The target is a cold shock domain-containing protein from Gammaproteobacteria. The modelled binding site spans a patch of beta strands and a neighbouring loop rich in charged residues.

Target sequence: MEDPEYYKGIINTYNHLKGFGFIRREKGKDVFFFFEDFIERNANITIGDTVKFIIEKKPKGPRAFKIEVVSGIDQH

Starting antibody Fv: VH: QVQLVQSGAEVKKPGASVKVSCKAFGYTFTAYYMHWVRQAPGQGLEWVGWIFVENGFTNYAQKFQGRVTMTRDTSISTAYMELSRLRSDDTAVYYCARENPESRELDIWGQGTMVTVSS VL: DIQMTQSPSSVSASVGDRVTIACRASESIDDDLNWYQQRPGKAPQLLIYAASNLHSGVPSRFSGSGSGTDFTLTINSLQPEDFATYYCQQSYENLYTFGGGTKLEIK

This is the structural model for those sequences.
């Protein structure tokens, strides 16, 4: 059984009212996420955090899922 | 109106350092990436790197690793690029350019800063 | 690094001509390709982003096309003010790269 391909990126936008944002990855377009796409319920979503995630292709573009903050960068 | 205004021309000797400033006007400075791009006389554009203004994270072209430092001061909406251990082939015009994070194009450019490195 | 190859390196054309400039990426960059115009002695200016979208204020005689590895900038009905050097640039990976440029000379 193969592990899903994980990507890393930086949260570069987050709309607190609408609950969505974008992640800048090493290669490719910025990836849309919704606040519910984080593994941790009620995750503290901070612009500038480094995250890892998996990608699903959607009609409007790639979307991130199973998002986790990667330790070692500004983890309050 | 949105604009980027850079510091004036510099003349340096080999081995010295130079620090170029880029002051942003008319937009939310912290919402964008700032890039630095250089152009040697008669040559094409060469990407130096970017800084994400919000958190100060940087990404540099490999040839500049260890010699370039990009910083910012959000209190005065100013980005900086410092290049150390200068050599004659660092002679170029250095541009700052704002990146639209949604679509990643460099939509606003500074006027350029000429840095001349000569013996 | 993703290498960008522009062709031709220079082109000479007359007012009213149609000019086509090519840009090829060393690997797929989807549509993450931008075009810039640089007039002599001036800073570059954005023309086209995401392969085919005209930046605000750019005349409709400019158009961009392509995806993947092969991209084209087209200038229909060349004007005297179009004398400049044109650069393509990929924004697909965080190590951005420019093409070598195409110098457009007006006869």
């Amino acid at each position: 059984m193969e592990d899903p391909e994980y990507y890393k990126g930086i949260i570069n936008t987050y709309n607190h009212l609408k609950g969505f944002g974008f992640i800048r990855r090493e290669k490719g377009k910025d990836v849309f996420f919704f606040f519910e796409d984080f593994i941790e319920r009620n995750a503290n979503i901070t612009i500038g955090d480094t995250v890892k995630f998996i990608i699903e292709k959607k009609p409007k573009g790639p979307r991130a899922f199973k998002i986790e903050v990667v330790s070692g960068i500004d983890q309050h | 109106q949105v604009q980027l205004v850079q510091s004036g021309a510099e003349v340096k000797k080999p081995g010295a350092s130079v620090k170029v400033s880029c002051k942003a006007f008319g937009y939310t400075f912290t919402a964008y990436y700032m890039h630095w791009v250089r152009q040697a006389p008669g040559q094409g554009l060469e990407w130096v790197g970017w800084i994400f203004v919000e958190n100060g994270f940087t990404n540099y072209a490999q040839k500049f690793q260890g010699r370039v430092t990009m910083t910012r001061d959000t209190s005065i909406s100013t980005a900086y690029m410092e290049l150390s251990r200068l050599r004659s082939d660092d002679t170029a015009v250095y541009y700052c350019a704002r990146e639209n994070p949604e679509s990643r194009e460099l939509d606003i450019w500074g006027q350029g800063t000429m840095v001349t490195v000569s013996s | 690094d993703i290498q960008m190859t522009q062709s031709p390196s220079s082109v000479s054309a007359s007012v009213g001509d149609r000019v086509t400039i090519a840009c090829r990426a060393s690997e797929s960059i989807d549509d993450d390709l931008n075009w810039y115009q640089q007039r002599p002695g001036k800073a570059p200016q954005l023309l086209i982003y995401a392969a085919s979208n005209l930046h605000s204020g750019v005349p409709s005689r400019f158009s961009g096309s392509g995806s993947g590895t092969d991209f084209t900038l087209t200038i229909n009905s060349l004007q005297p003010e179009d004398f400049a050097t044109y650069y393509c640039q990929q924004s697909y990976e965080n190590l951005y790269t420019f093409g070598g440029g195409t110098k457009l000379e007006i006869k």

Binder residues are marked HC (heavy chain) or LC (light chain) and numbered sequentially along each chain; residues without a chain label belong to the target. Every structure and outcome here is a computed prediction, not a laboratory measurement.

## Mutant 1

With HC E54R and N55D, the predicted interaction suffers. In the starting design, HC Glu54 rests against Ile47 and HC Asn55 hydrogen-bonds to the Gly48 backbone. The mutant cannot be placed reliably, so its contacts are unknown, and the start remains the working design.

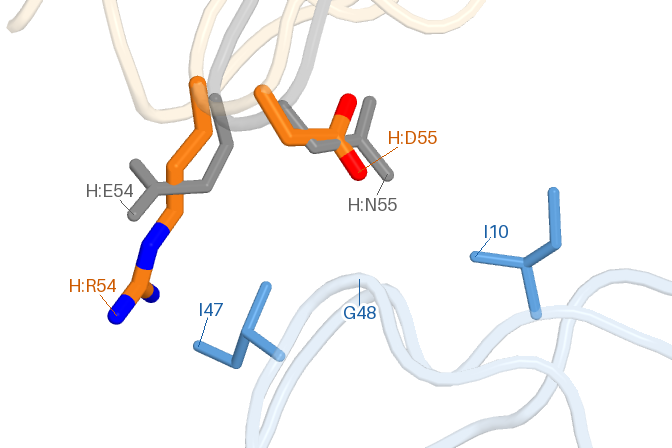
HC E54R and N55D are overlaid on the earlier pose, with old side chains gray, new ones orange, and target Ile10, Ile47 and Gly48 blue. Each close-up shows one of several predicted models, with close polar atoms joined by dashes; the text follows the consensus of the predictions, so the two can differ.

## Mutant 2

For LC Y92P and Y96L, the computed call is worse. LC Tyr92 lies against Lys27 and Gly28, bonding backbone to backbone with the latter, while LC Tyr96 only grazes Arg24. No dependable pose emerges. Proline may distort that backbone pairing, but the two substitutions cannot be separated.

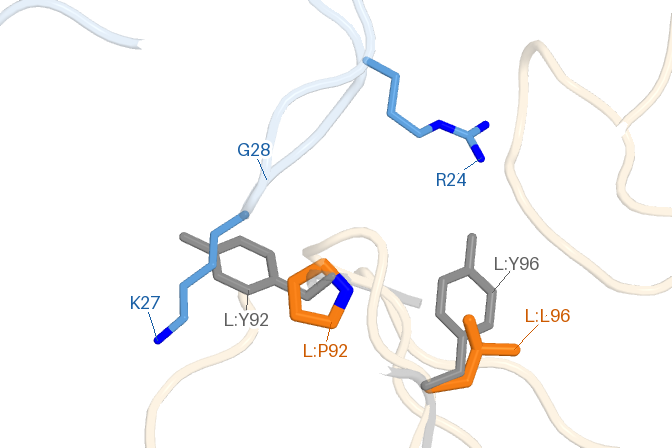
LC Y92P and Y96L are overlaid on the earlier pose near Arg24, Lys27 and Gly28.

## Mutant 3

HC Y33D with LC D31Q seems to diminish predicted affinity. The pair removes a ring that sits against Asn12 and Arg24 and a charge that pairs with Lys29. Either loss could matter, and the new arrangement is uncertain.

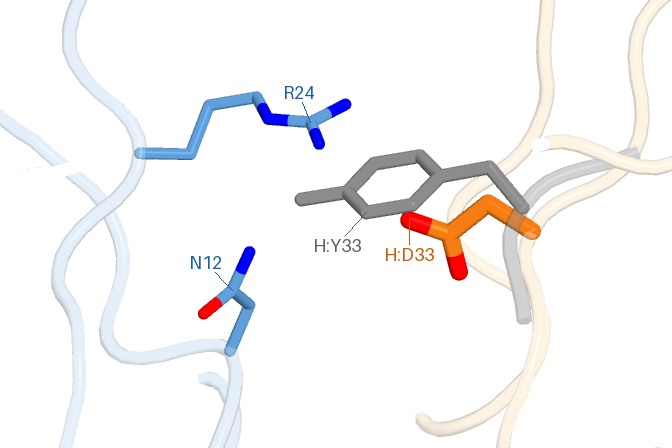
HC Y33D is overlaid on the earlier pose beside Asn12 and Arg24.

## Mutant 4

With HC P101K, the modelled interaction benefits. The proline's backbone hydrogen-bonds to Arg24, whereas the lysine bonds to the backbone of Asn12. A long, flexible hydrogen-bond donor plausibly reaches this strand as proline cannot. HC Lys101 joins the working design.

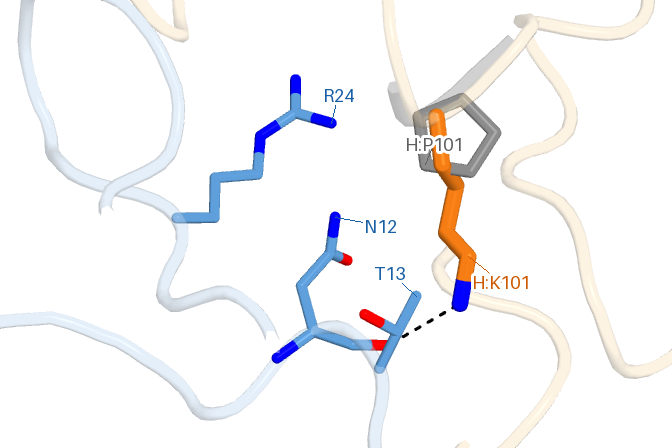
HC P101K is shown with Asn12, Thr13 and Arg24.

## Mutant 5

For HC R104W, the prediction is far worse. Although close to the like-charged Arg24, HC Arg104 packs against it, hydrogen-bonds to the Gly28 backbone and forms a salt bridge with Asp30. Tryptophan yields no trustworthy pose, perhaps because a bulky neutral ring fits poorly in this polar network.

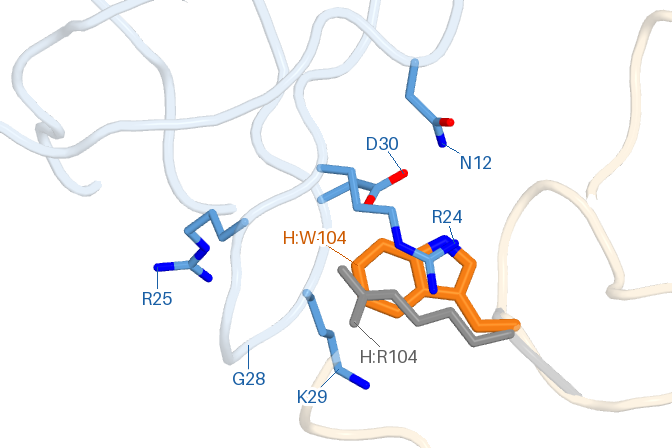
HC R104W is overlaid on the earlier pose near Arg24, Gly28 and Asp30.

## Mutant 6

HC Y33W with F57L is predicted to enhance affinity. HC Trp33 keeps the tyrosine's Asn12 hydrogen bond and Arg24 packing and also reaches Ile10. HC Leu57 settles against Ile10, which the phenylalanine only brushed. Covering this hydrophobic residue probably helps, although HC Arg104 loses its Asp30 salt bridge. Both substitutions carry forward.

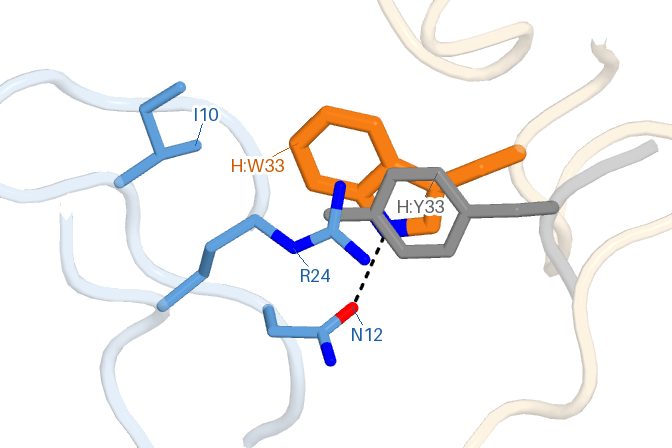
HC Y33W is shown with Ile10, Asn12 and Arg24.

## Mutant 7

With HC R104K and LC D31R, the computed interaction suffers. HC Lys104 preserves the arginine's contacts with Arg24 and Gly28. LC Arg31 gives up the Lys29 salt bridge, and LC Asp32 stops packing against that lysine. The contacts point to the charge reversal, without isolating it.

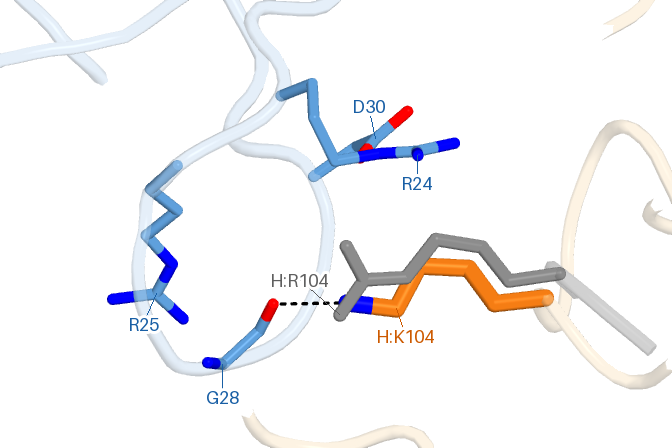
HC R104K is shown with Arg24, Arg25, Gly28 and Asp30.

## Mutant 8

For HC W33Y and V53P, the computed call is far worse. The tyrosine keeps Arg24 packing but loses Ile10 and the Asn12 hydrogen bond. HC position 53 makes no lasting target contact before or after, so any effect of proline is presumably indirect, through loop shape.

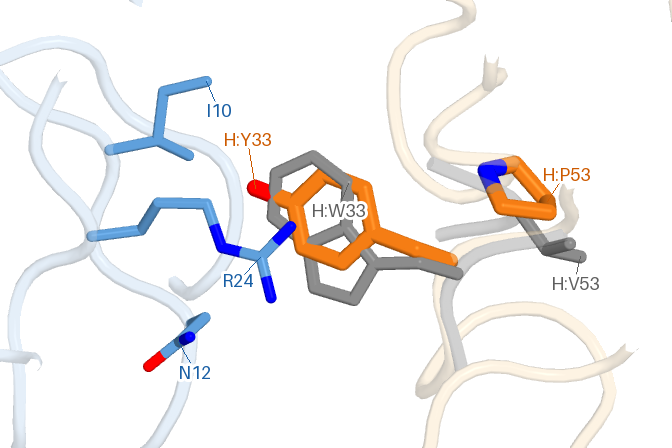
HC W33Y and V53P are shown with Ile10, Asn12 and Arg24.

## Mutant 9

HC N55I with LC D32Y seems to lower predicted affinity. Packing on Gly48 and Lys29 persists, but the Gly48 hydrogen bond disappears, as do the salt bridges from LC positions 31 and 32 to Lys29. HC Trp33 also leaves Ile10. Gains elsewhere, including the HC Arg104 bridge to Asp30, apparently fail to compensate.

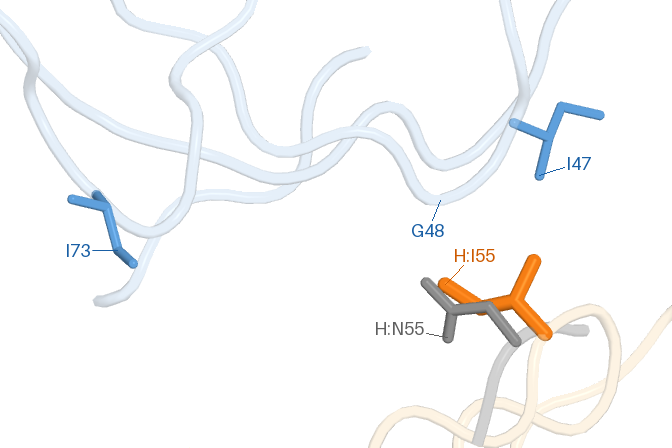
HC N55I is shown with Ile47, Gly48 and Ile73.

## Mutant 10

With HC N55D alone, the predicted interaction suffers. Aspartate still touches Gly48 but no longer hydrogen-bonds to its backbone. The two side chains are nearly the same shape, so the likely cost is exchanging a neutral amide, which can donate a hydrogen bond, for a charged carboxylate.

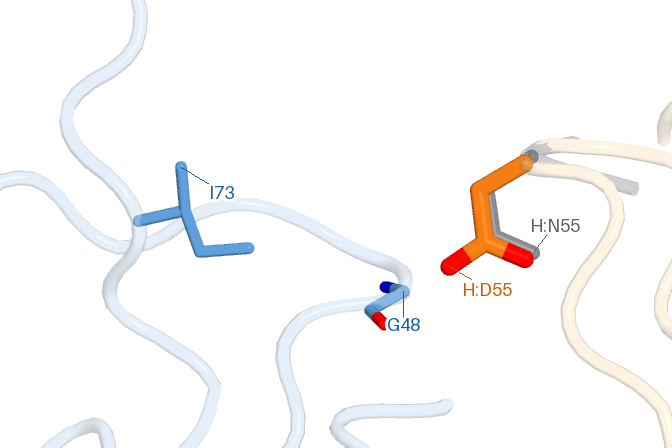
HC N55D is shown with Gly48 and Ile73.

## Mutant 11

For HC N55E and E99D, the prediction is worse. HC Glu55 lacks the Gly48 hydrogen bond, while the shorter HC Asp99 retains the Arg24 salt bridge. New bonds from HC Lys101 to Arg24 and HC Arg104 to Arg25 bring no rescue. An acid beside Gly48 is again a suspect.

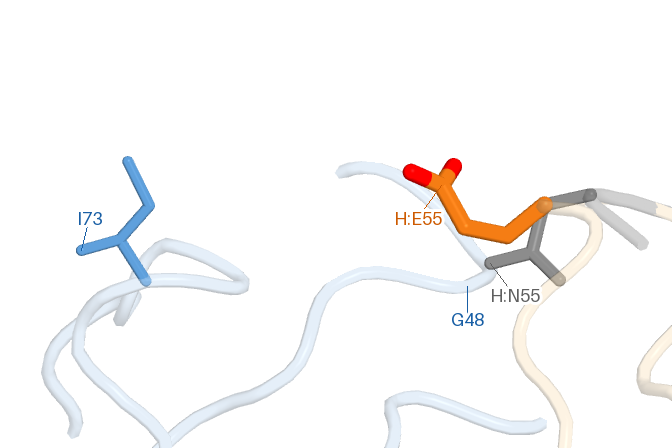
HC N55E is shown with Gly48 and Ile73.

## Mutant 12

HC E54I with LC D32F is expected to enhance affinity. HC Ile54 replaces an acid against Ile47, plausibly a better hydrophobic match. LC Phe32 lies along Lys29, which loses its salt bridges to LC positions 31 and 32. Meanwhile, HC Trp50 meets Ile10, HC Arg104 regains Asp30, and LC Asn94 packs against Glu26. Neither substitution can claim sole credit, and both enter the working design.

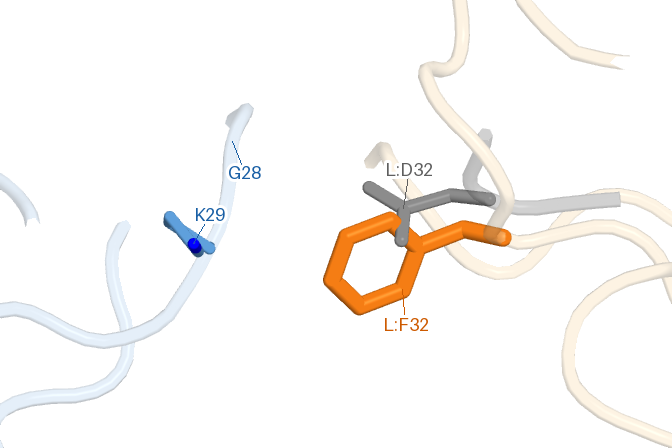
LC D32F is shown with Gly28 and Lys29.

## Mutant 13

With HC W33S, the modelled interaction suffers. Serine keeps none of the tryptophan's contacts with Ile10, Asn12 and Arg24. HC Trp50 also leaves Ile10, and HC Lys101 leaves Thr13. New LC hydrogen bonds to Arg24 and Arg25 appear to be a poor trade for the large ring.

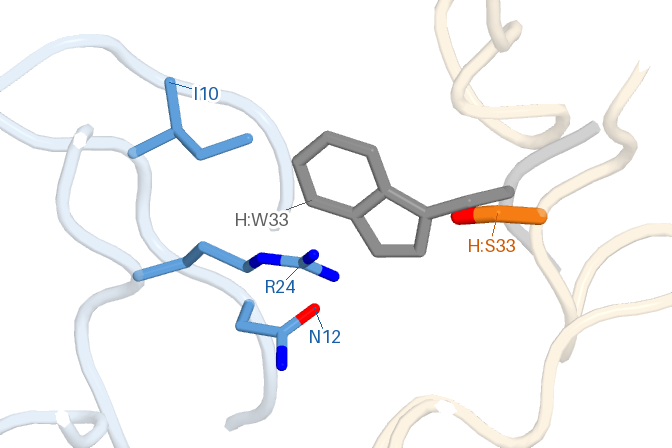
HC W33S is shown with Ile10, Asn12 and Arg24.

## Mutant 14

For HC W33Y and N55S, the computed call is about the same. Tyrosine holds Asn12 and Arg24 but not Ile10, and serine touches Gly48 without the hydrogen bond. A new bond from the HC Lys101 backbone to Arg24 may offset these losses. This tolerance of tyrosine suggests that proline contributed to mutant 8's large drop. The working design is unchanged.

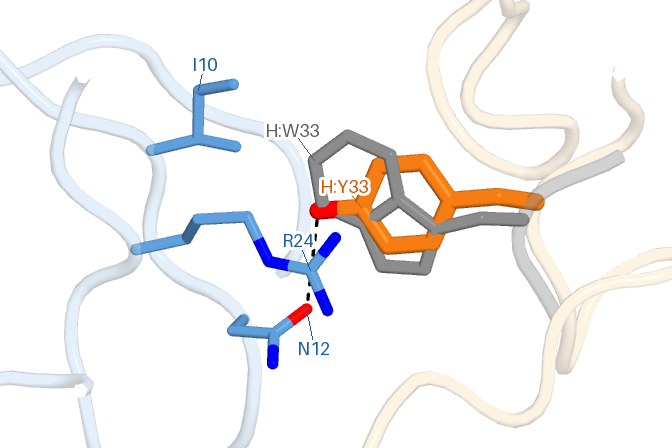
HC W33Y is shown with Ile10, Asn12 and Arg24.

## Mutant 15

HC K101Y with LC E27W seems to diminish predicted affinity sharply. HC Tyr101 touches Thr13 and bonds through its backbone to Asn12 and Arg24, but lacks the lysine's side-chain bond to Asn12. LC Trp27 forfeits the Lys27 salt bridge, although LC Glu93 forms one instead. These exchanges do not fully explain so large a drop.

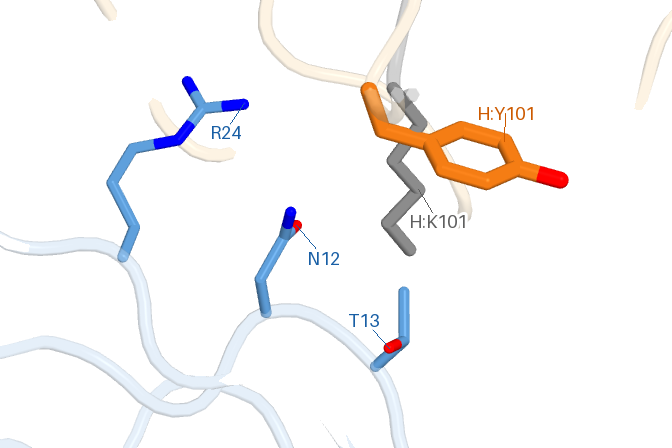
HC K101Y is shown with Asn12, Thr13 and Arg24.

## Mutant 16

With HC W33L and R104T, the predicted interaction suffers badly. Both original residues press against Arg24, and between them they reach Ile10, Asn12, Gly28 and Asp30. Smaller side chains probably cannot span this surface, though no reliable pose is available to show it.

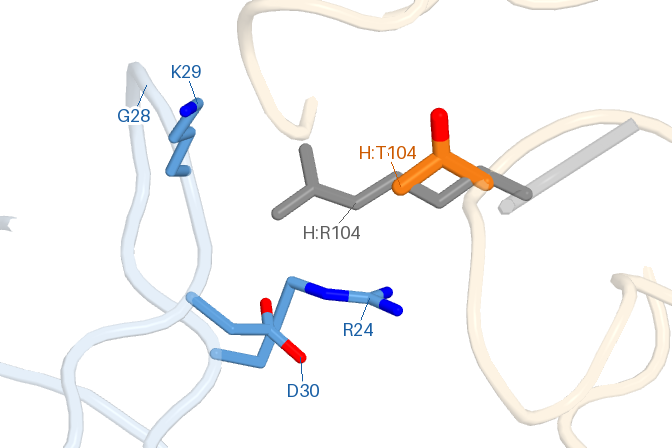
HC R104T is overlaid on the earlier pose near Arg24, Gly28, Lys29 and Asp30.

## Mutant 17

For HC L57F, the computed call is worse. Leucine sits against Ile10, whereas phenylalanine merely skims Gly48 and Thr50. This single reversal supports a contribution from leucine itself, probably because its branched side chain fits Ile10 better than a flat ring does.

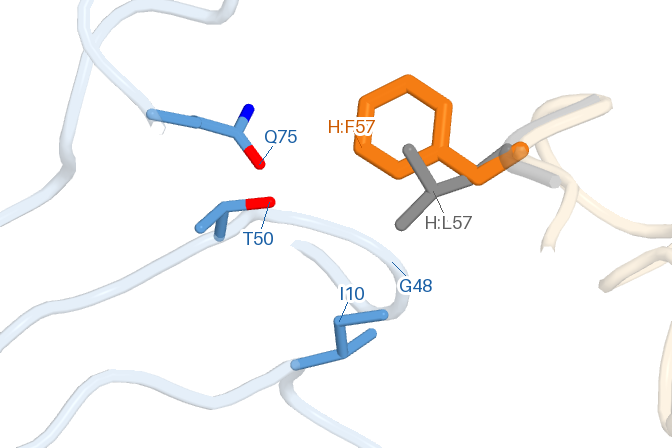
HC L57F is shown with Ile10, Gly48 and Thr50.

## What the target favors

Mutant 12 is the best design overall and is predicted to be far better than the start. It carries HC Y33W, E54I, F57L and P101K, plus LC D32F.

Final sequence: VH: QVQLVQSGAEVKKPGASVKVSCKAFGYTFTAYWMHWVRQAPGQGLEWVGWIFVINGLTNYAQKFQGRVTMTRDTSISTAYMELSRLRSDDTAVYYCARENKESRELDIWGQGTMVTVSS VL: DIQMTQSPSSVSASVGDRVTIACRASESIDDFLNWYQQRPGKAPQLLIYAASNLHSGVPSRFSGSGSGTDFTLTINSLQPEDFATYYCQQSYENLYTFGGGTKLEIK

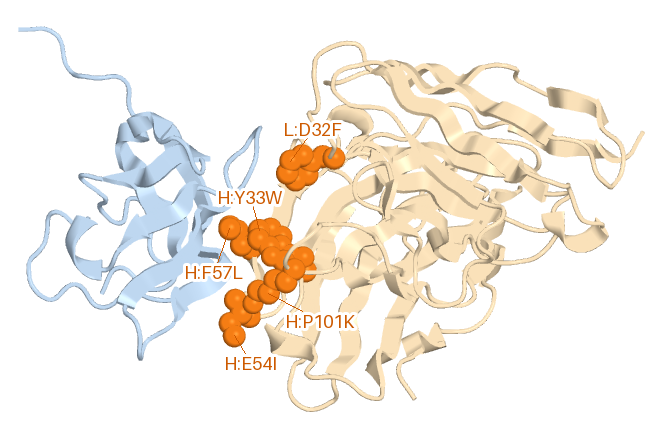
The final complex shows the target in pale blue, the binder in pale orange, and side chains that differ from the start as orange spheres.

The predictions favor hydrophobic cover over Ile10 and Ile47, supplied by HC Trp33, Trp50, Phe52, Ile54 and Leu57. HC position 33 suits an aromatic that can hydrogen-bond to Asn12: tryptophan or, in some settings, tyrosine. Nearby, they favor lysine at HC 101 and a small, neutral polar residue at HC 55.

Around Arg24 and the charged loop, the best design keeps an acid at HC 99, arginine at HC 104, backbone pairing through LC Tyr92 and LC Asn94, and LC Glu27 opposite Lys27. Phenylalanine at LC 32 is accommodated against Lys29, though it appears only together with HC Ile54.

The clearest things to avoid, each predicted to hurt on its own, are serine at HC 33, aspartate at HC 55, phenylalanine at HC 57 and tryptophan at HC 104. Paired substitutions also argue, less firmly, against proline at HC 53 or LC 92 and against replacing the acids at LC 27 and LC 31.